Target, mitochondrial glutaredoxin-2: MPVGSRMGSLQSTSVGLSNDAAVSQIQNIISDNCVVIFSKTTCPYCKMAKKLFEGLNVNYTAVELDTNTNGSLFQDILEQMTGGRTVPRVFINGTCVGGATDTQRLHDEGKLLPLVHQCQIKANS

Starting nanobody: QVQLQESGGGLVQAGGSLRLSCTASGRYVSYLDMGWFRQAPGKEREFVATVSKSGDTIDYADSVKGRFTISRDNAKNTVYLQMNSLKPEDTAVYYCAASWFGSGRTAEGYNYWGQGTQVTVSS

Structure prediction before any mutation:
């Protein structure tokens, strides 16, 4: 007889995370990935930032806040952490570089790829 | 929002000791890495010490290693800097700093800064 047979149904939960759990999750996402874009799937500036990295052959992790039960909570916490609530919020090697126009400006100044190279080799090699 | 308040600065003779404290207040402050920087007149702000949010990872500037000890009391949201064997070149304003993402030795990686506390080491 199997020990630990499960009775009843699993409750599907879309209930949001606690604030503390969300802070920890955001910190883990940013620390575990070289390039992170907090994004919404329909946002033109988010698409602009993604295409910039894609054109440079840079891997990124996108977190789509409009399809995430915790999306609004993540935006609130990101505003506290970075000073900005808007999407995209772009992180490279644990540092917020800003939104799409800030990321584009770093690229135009020749500074974007050097930042990525500090962590992309370690994270993806 | 997040605020950092330093205390414990003062005037001390060379060879003496001081203990600095920095208390963090605000939401989620237990998730911050915390550290100390210092700035002498006319110089850039320089890294002194940092301790991770868990307390497990500690780093010191070479100029203070063996003389300064950073520690953390998570129950009080307070970080301490015990400064022993003080030298006149340790004279500076000491700033508490805090970071969400573990920024290490560079000032640019720290999100919050205290107002500073003066340490003066006389010969």
């Amino acid at each position: 007889m199997p020990v630990g047979s499960r009775m009843g149904s699993l409750q599907s939960t879309s209930v949001g995370l606690s604030n503390d759990a969300a802070v920890s999750q955001i910190q883990n996402i940013i620390s575990d990935n070289c390039v992170v874009i907090f994004s919404k799937t329909t946002c033109p500036y988010c698409k602009m930032a993604k295409k910039l990295f894609e054109g440079l052959n840079v891997n990124y992790t996108a977190v789509e806040l409009d399809t995430n039960t915790n999306g609004s909570l993540f935006q609130d916490i990101l505003e506290q952490m970075t000073g900005g609530r808007t999407v995209p919020r772009v992180f490279i090697n644990g540092t917020c570089v800003g939104g799409a126009t800030d990321t584009q400006r770093l690229h135009d100044e020749g500074k974007l790829l050097p930042l990525v190279h500090q962590c992309q080799i370690k994270a993806n090699s | 929002q997040v605020q950092l308040q330093e205390s414990g600065g003062g005037l001390v003779q060379a060879g003496g000791s001081l203990r600095l404290s920095c208390t963090a207040s605000g939401r989620y402050v237990s998730y911050l890495d915390m550290g100390w920087f210092r700035q002498a007149p006319g110089k850039e702000r320089e890294f002194v010490a940092t301790v991770s949010k868990s307390g497990d990872t500690i780093d010191y500037a070479d100029s203070v290693k063996g003389r300064f000890t950073i520690s953390r009391d998570n129950a009080k949201n307070t970080v301490y800097l015990q400064m022993n064997s003080l030298k006149p070149e340790d004279t500076a304003v000491y700033y508490c700093a805090a970071s969400w993402f573990g920024s290490g030795r560079t000032a640019e990686g720290y999100n919050y800064w205290g107002q500073g506390t003066q340490v003066t080491v006389s010969s």

The site was a mostly helical surface of the target, running from Asn19 to Ile30 and across Gln80 and Met81, with Phe91 on a strand and Gly94 in a loop. The nanobody engaged it through Arg27, Tyr28 and Tyr31 in CDR1 and Trp100 and Phe101 in CDR3. Numbering is sequential along each chain rather than by an antibody scheme, and all mutations are in the binder. All structures and binding effects here were computed, not measured.

## Mutant 1

With p.Tyr28Gln + p.Tyr112His, predicted affinity decreased sharply, and no reliable complex emerged. Tyr28 had hydrogen-bonded to target Asn19 and rested against Asn19 and Val23, whereas CDR3's Tyr112 only grazed Gln80. Losing the ring at 28 was the likelier cause, although neither mutation was tested alone.

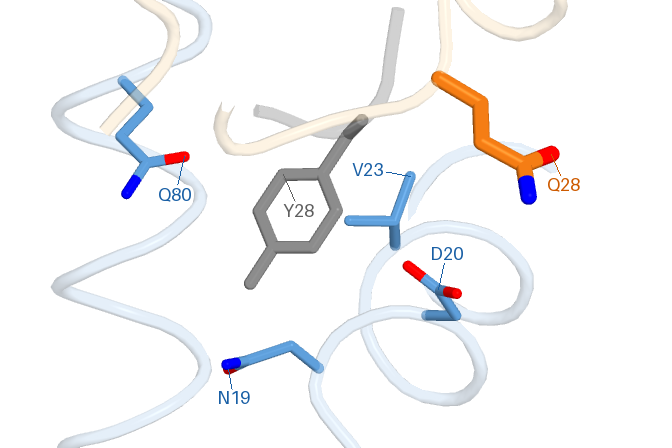
Mutation p.Tyr28Gln near target Asn19, Asp20, Val23 and Gln80, with the old side chain gray, the new one orange and target residues blue. Here and below, any dashes link polar atoms that lie close in one sampled model; the discussion ignores those that don't recur across predictions.

## Mutant 2

The p.Phe101Tyr mutant greatly underperformed the running best in silico. Phe101 had nestled among target Gln27, Ile30, Met81, Phe91 and Gly94, but the tyrosine variant could not be placed with confidence. This largely nonpolar patch may have lacked room or a partner for the hydroxyl.

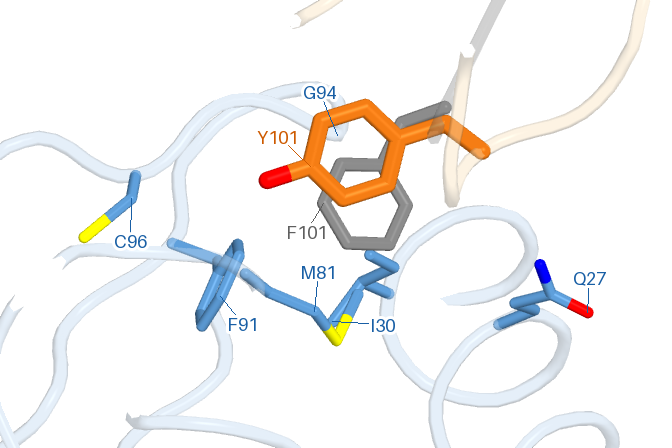
Mutation p.Phe101Tyr near target Ile30, Met81 and Phe91.

## Mutant 3

The modelled interface deteriorated with p.Phe101Asn + p.Tyr112Pro. Asn101 touched target Ile30 and hydrogen-bonded to the Gly94 backbone but gave up Met81 and Phe91, while Pro112 made no lasting contact. New hydrogen bonds from binder Tyr31 to Asp20 and Lys53 to Gln27 apparently could not offset the lost packing and Tyr28's broken bond to Asn19.

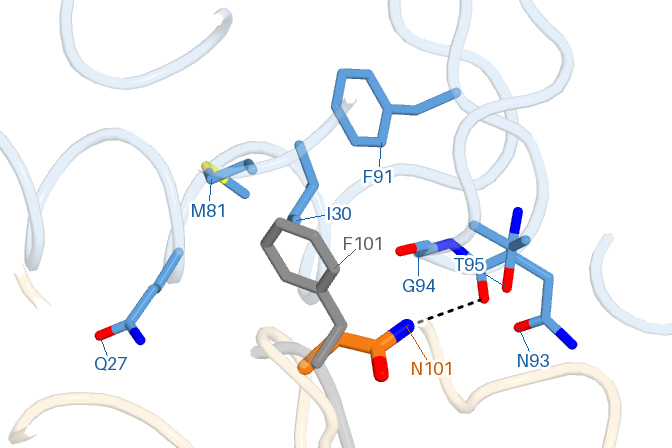
Mutation p.Phe101Asn near target Ile30, Met81, Phe91 and Gly94.

## Mutant 4

Combining p.Tyr28Thr + p.Phe101Trp caused a large decrease in predicted affinity and left the binding mode uncertain. Threonine may have been too short to cover target Asn19 and Val23, and tryptophan too bulky beside Ile30 and Met81. Either could have been responsible.

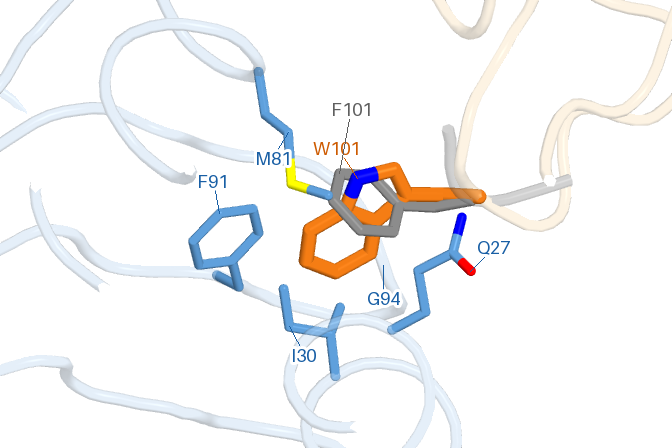
Mutation p.Phe101Trp, overlaid on the earlier complex, near target Ile30, Met81 and Phe91.

## Mutant 5

After p.Phe101Leu, the modelled interface deteriorated severely. No dependable arrangement replaced the ring's contacts with target Ile30, Met81 and Phe91. Because leucine is also hydrophobic, phenylalanine's size and flat shape probably mattered too.

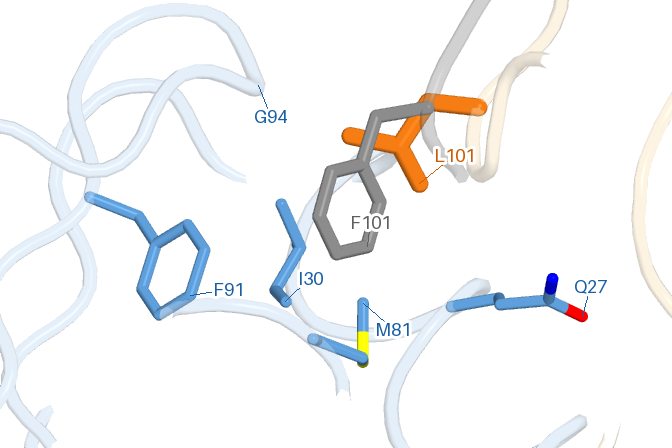
Mutation p.Phe101Leu near target Ile30, Met81 and Phe91.

## Mutant 6

Predicted affinity fell steeply with p.Tyr31Val, which gave no credible complex. Tyr31 had lain against target Asp20, Val23 and Gln27, with a backbone hydrogen bond to Gln27. Short, branched valine has no polar group and may have suited this partly polar surface poorly.

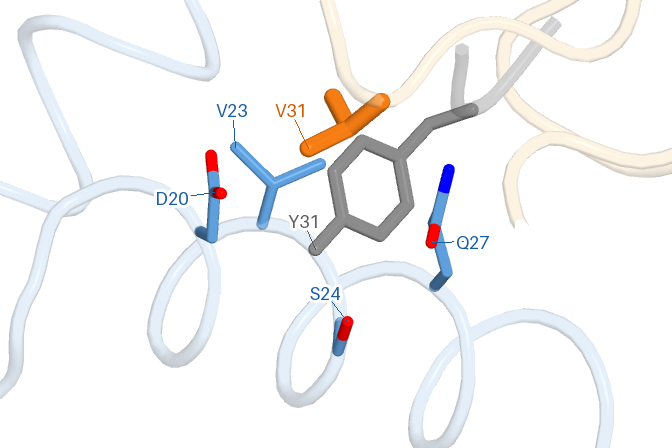
Mutation p.Tyr31Val near target Asp20, Val23, Ser24 and Gln27.

## Mutant 7

The pair p.Tyr31Val + p.Phe101Glu underperformed by a wide margin in silico, again without a settled binding mode. Valine alone had already been disruptive, so glutamate's share was unknown, though a charge beside target Ile30 and Phe91 would likely be costly.

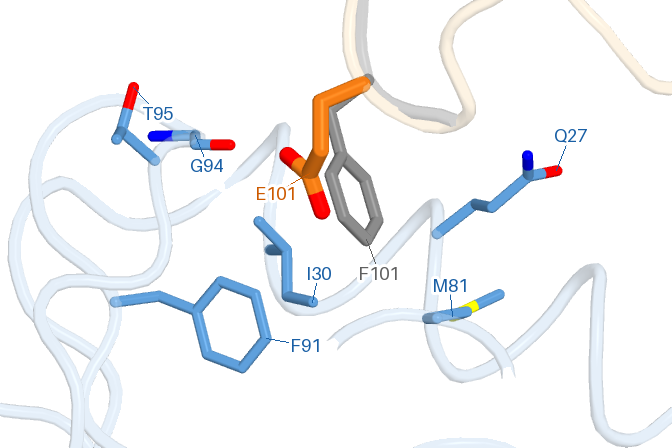
Mutation p.Phe101Glu, overlaid on the earlier complex, near target Ile30, Met81 and Phe91.

## Mutant 8

With p.Tyr31Asn + p.Thr57Ser, predicted affinity increased, and this mutant became the running best. Asn31 kept the contact with target Val23 and the backbone bond to Gln27, and hydrogen-bonded to Asp20, where tyrosine had only packed. Binder Ser30 also bonded to Asp20 and Lys53 to Ser24, while Tyr28 lost its bond to Asn19. Position 57, in CDR2, made no stable contact in either form, which suggested, without proving, that the polar network around Asn31 supplied the gain.

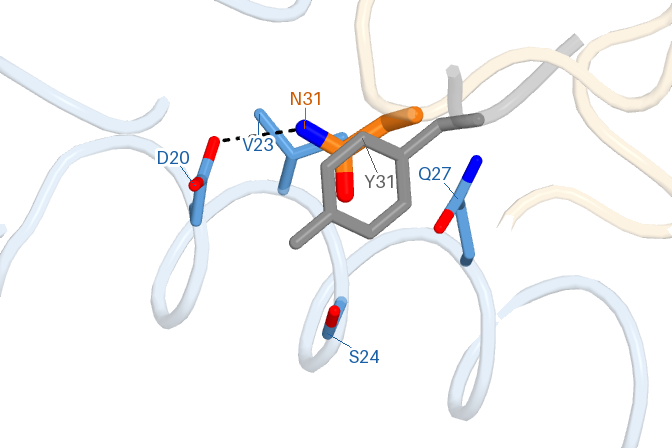
Mutation p.Tyr31Asn near target Asp20, Val23, Ser24 and Gln27.

## Mutant 9

The modelled interface deteriorated markedly with p.Gly26Asp, and the nanobody's placement became unreliable. Gly26 had merely brushed target Gln80, so lost contacts explained little. CDR1 may have needed glycine's flexibility or small size.

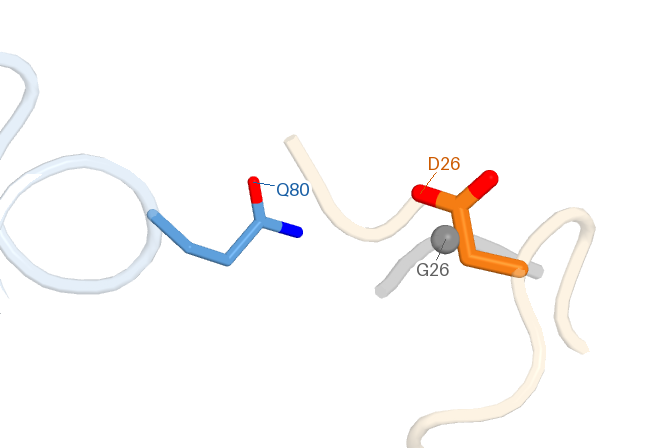
Mutation p.Gly26Asp, overlaid on the earlier complex, near target Gln80.

## Mutant 10

Predicted affinity was essentially unchanged by p.Tyr28Phe + p.Lys53Arg, and neither was carried forward. Phe28 retained tyrosine's contacts with target Asn19, Val23, Ile77 and Gln80 and added Leu73 and Asp76, while binder Arg27 formed a salt bridge with Asp76. In CDR2, however, Arg53 lost lysine's hydrogen bonds to target Ser24 and Gln27. Gains and losses may have cancelled.

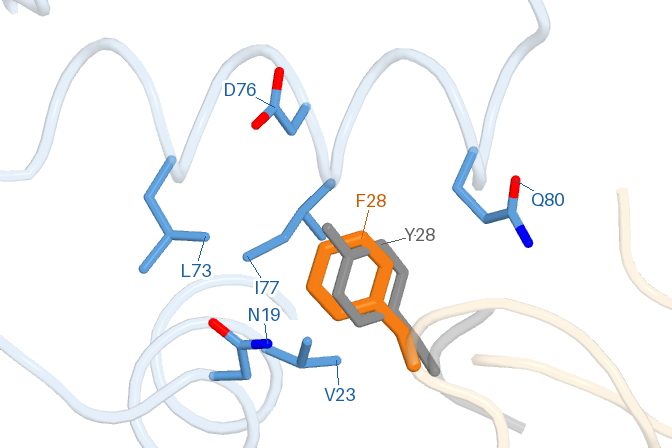
Mutation p.Tyr28Phe near target Asn19, Val23, Leu73 and Ile77.

## Mutant 11

In silico, p.Ser30Asp + p.Tyr112Leu heavily underperformed the running best and produced no trustworthy complex. Binder Ser30 had hydrogen-bonded to target Asp20, so aspartate plausibly introduced charge repulsion. Replacing Tyr112, which lightly touched Gln80 and Met81, could also have contributed.

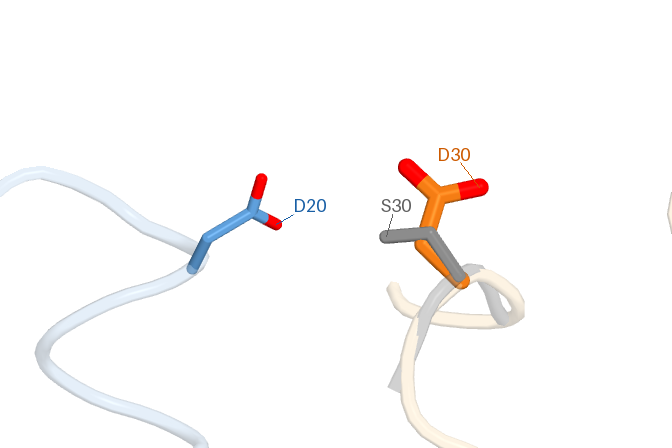
Mutation p.Ser30Asp near target Asp20.

## Mutant 12

A large drop in predicted affinity followed p.Arg27Gln + p.Trp100Val, with no well-defined interface. Both original residues had leaned on target Gln80, and Trp100 also on Met81. Their hydrogen bonds involved backbone atoms and could in principle have survived, so reduced side-chain coverage was a plausible cause.

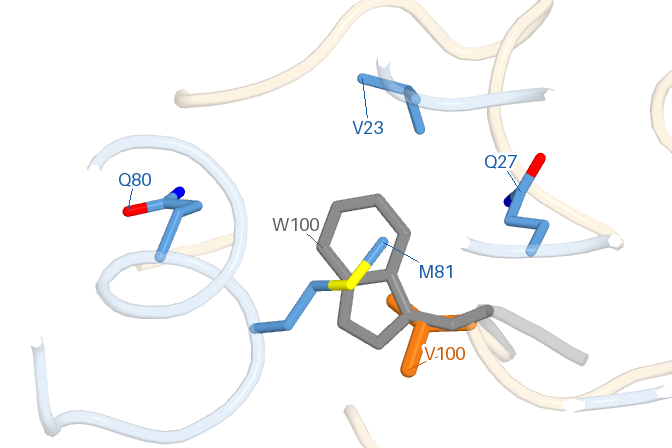
Mutation p.Trp100Val, overlaid on the earlier complex, near target Gln27, Gln80 and Met81.

## Mutant 13

With p.Phe101Arg, the modelled interface deteriorated drastically and could no longer be assigned confidently. A flexible, charged side chain was presumably a poor substitute for the ring against target Ile30, Met81 and Phe91.

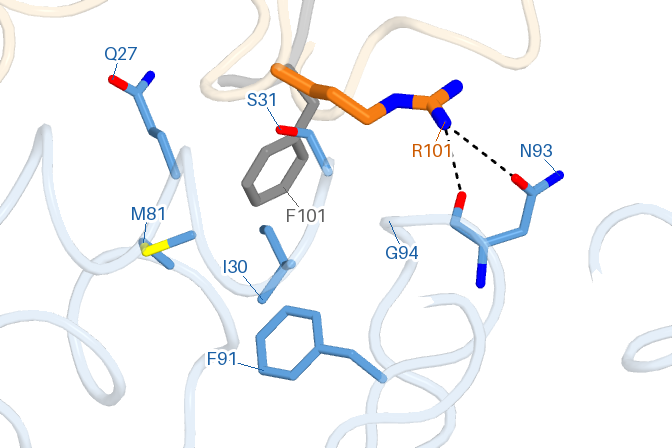
Mutation p.Phe101Arg near target Ile30, Met81 and Phe91.

## Mutant 14

The p.Tyr28Ile + p.Phe101Asn mutant underperformed badly in silico, yielding no convincing complex. It removed two rings, one against target Val23 and Ile77 and the other against Ile30 and Phe91. Asn101 had retained an interface in mutant 3, hinting that Ile28 added damage, although the backgrounds differed.

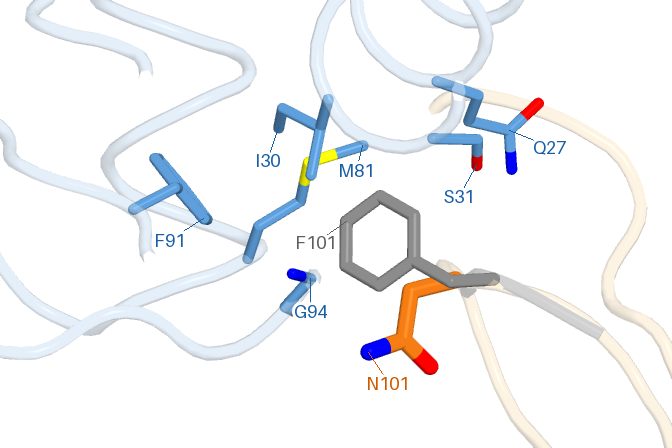
Mutation p.Phe101Asn, overlaid on the earlier complex, near target Ile30, Met81 and Phe91.

## Mutant 15

For p.Gly26Ile + p.Arg27Thr, predicted affinity decreased greatly and the docking was uncertain. Binder Arg27 had touched target Gln80 and shared a backbone hydrogen bond with it. Two adjacent branched residues may have distorted CDR1, consistent with the earlier sensitivity of Gly26.

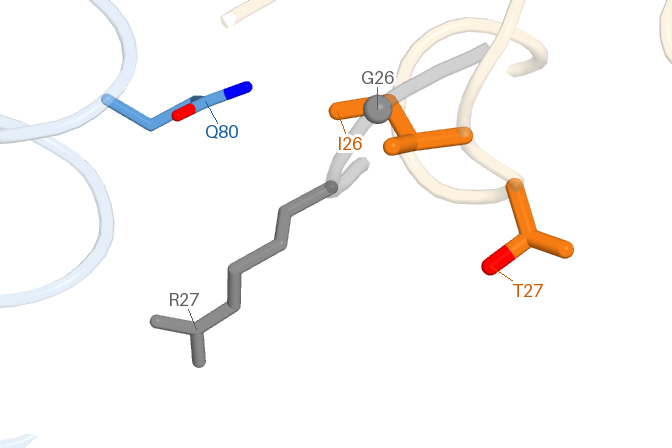
Mutations p.Gly26Ile + p.Arg27Thr, overlaid on the earlier complex, near target Gln80.

## Mutant 16

The p.Gly102Lys mutant outperformed the running best in silico and replaced it. Neither glycine nor lysine at this CDR3 position contacted the target persistently, so the contacts did not explain the gain. Stiffening of the loop next to Phe101 was one possibility.

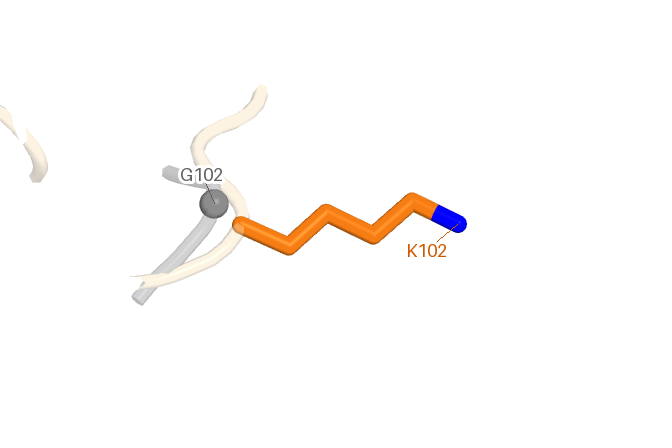
Mutation p.Gly102Lys, with no target residue close enough to be drawn.

## Mutant 17

The modelled interface improved with p.Asn31His + p.Asn111Gln, and both were kept. His31 lost asparagine's bond to target Ser24 but preserved the Asp20, Val23 and Gln27 interactions, and its ring now also rested on Asp20. In CDR3, the longer Gln111 hydrogen-bonded to the target Met81 backbone, whereas Asn111 had made no steady contact. Binder Tyr28 regained its bond to Asn19, while Ser30 and Lys53 lost theirs to Asp20 and Ser24. Either mutation could have driven the gain.

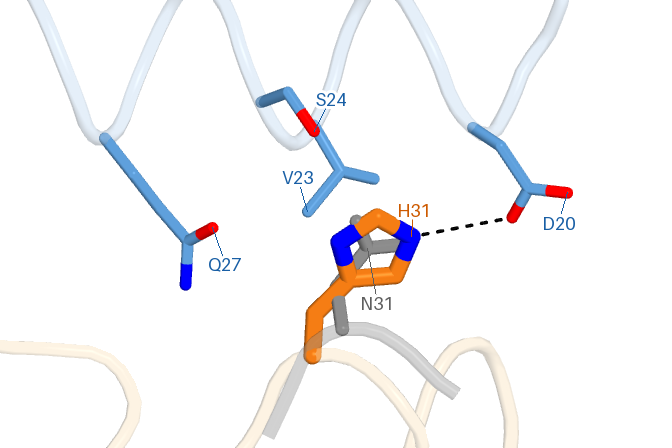
Mutation p.Asn31His near target Asp20, Val23, Ser24 and Gln27.

## Final design and target preferences

Mutant 17 was the best overall. It carried p.Tyr31His + p.Thr57Ser + p.Gly102Lys + p.Asn111Gln, had a confidently modelled interface and far outperformed the starting nanobody in silico.

Final sequence: QVQLQESGGGLVQAGGSLRLSCTASGRYVSHLDMGWFRQAPGKEREFVATVSKSGDSIDYADSVKGRFTISRDNAKNTVYLQMNSLKPEDTAVYYCAASWFKSGRTAEGYQYWGQGTQVTVSS

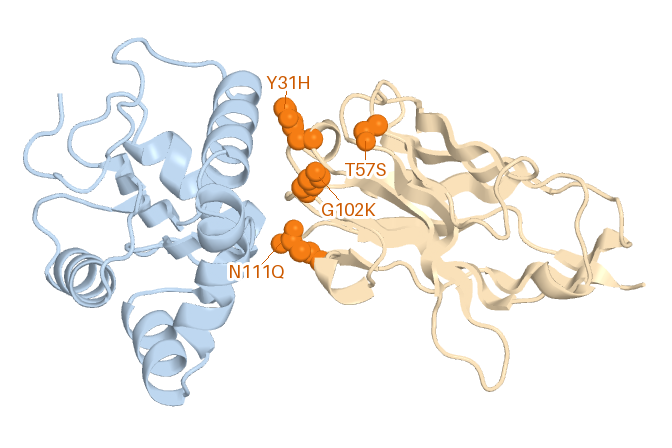
The final complex, with the target pale blue, the binder pale orange and side chains that differ from the start as orange spheres.

The predictions favored phenylalanine at binder position 101, against target Ile30, Met81 and Phe91; every mutant replacing it fared worse. They also favored an aromatic ring at 28 over target Asn19 and Val23, and histidine or asparagine at 31 to hydrogen-bond with Asp20. Binder Arg27, Trp100, Gln111 and Tyr112 engaged target Gln80 and Met81, and their combination was worth preserving, though none was tested singly. Lysine was preferred to glycine at 102 despite making no steady contact.

The models argued against valine at 31, replacing Gly26 and, more tentatively, an acidic residue at 30 facing target Asp20. Overall, they favored well-fitted rings on the nonpolar patches, bordered by hydrogen-bond donors for the target's polar side chains and backbone.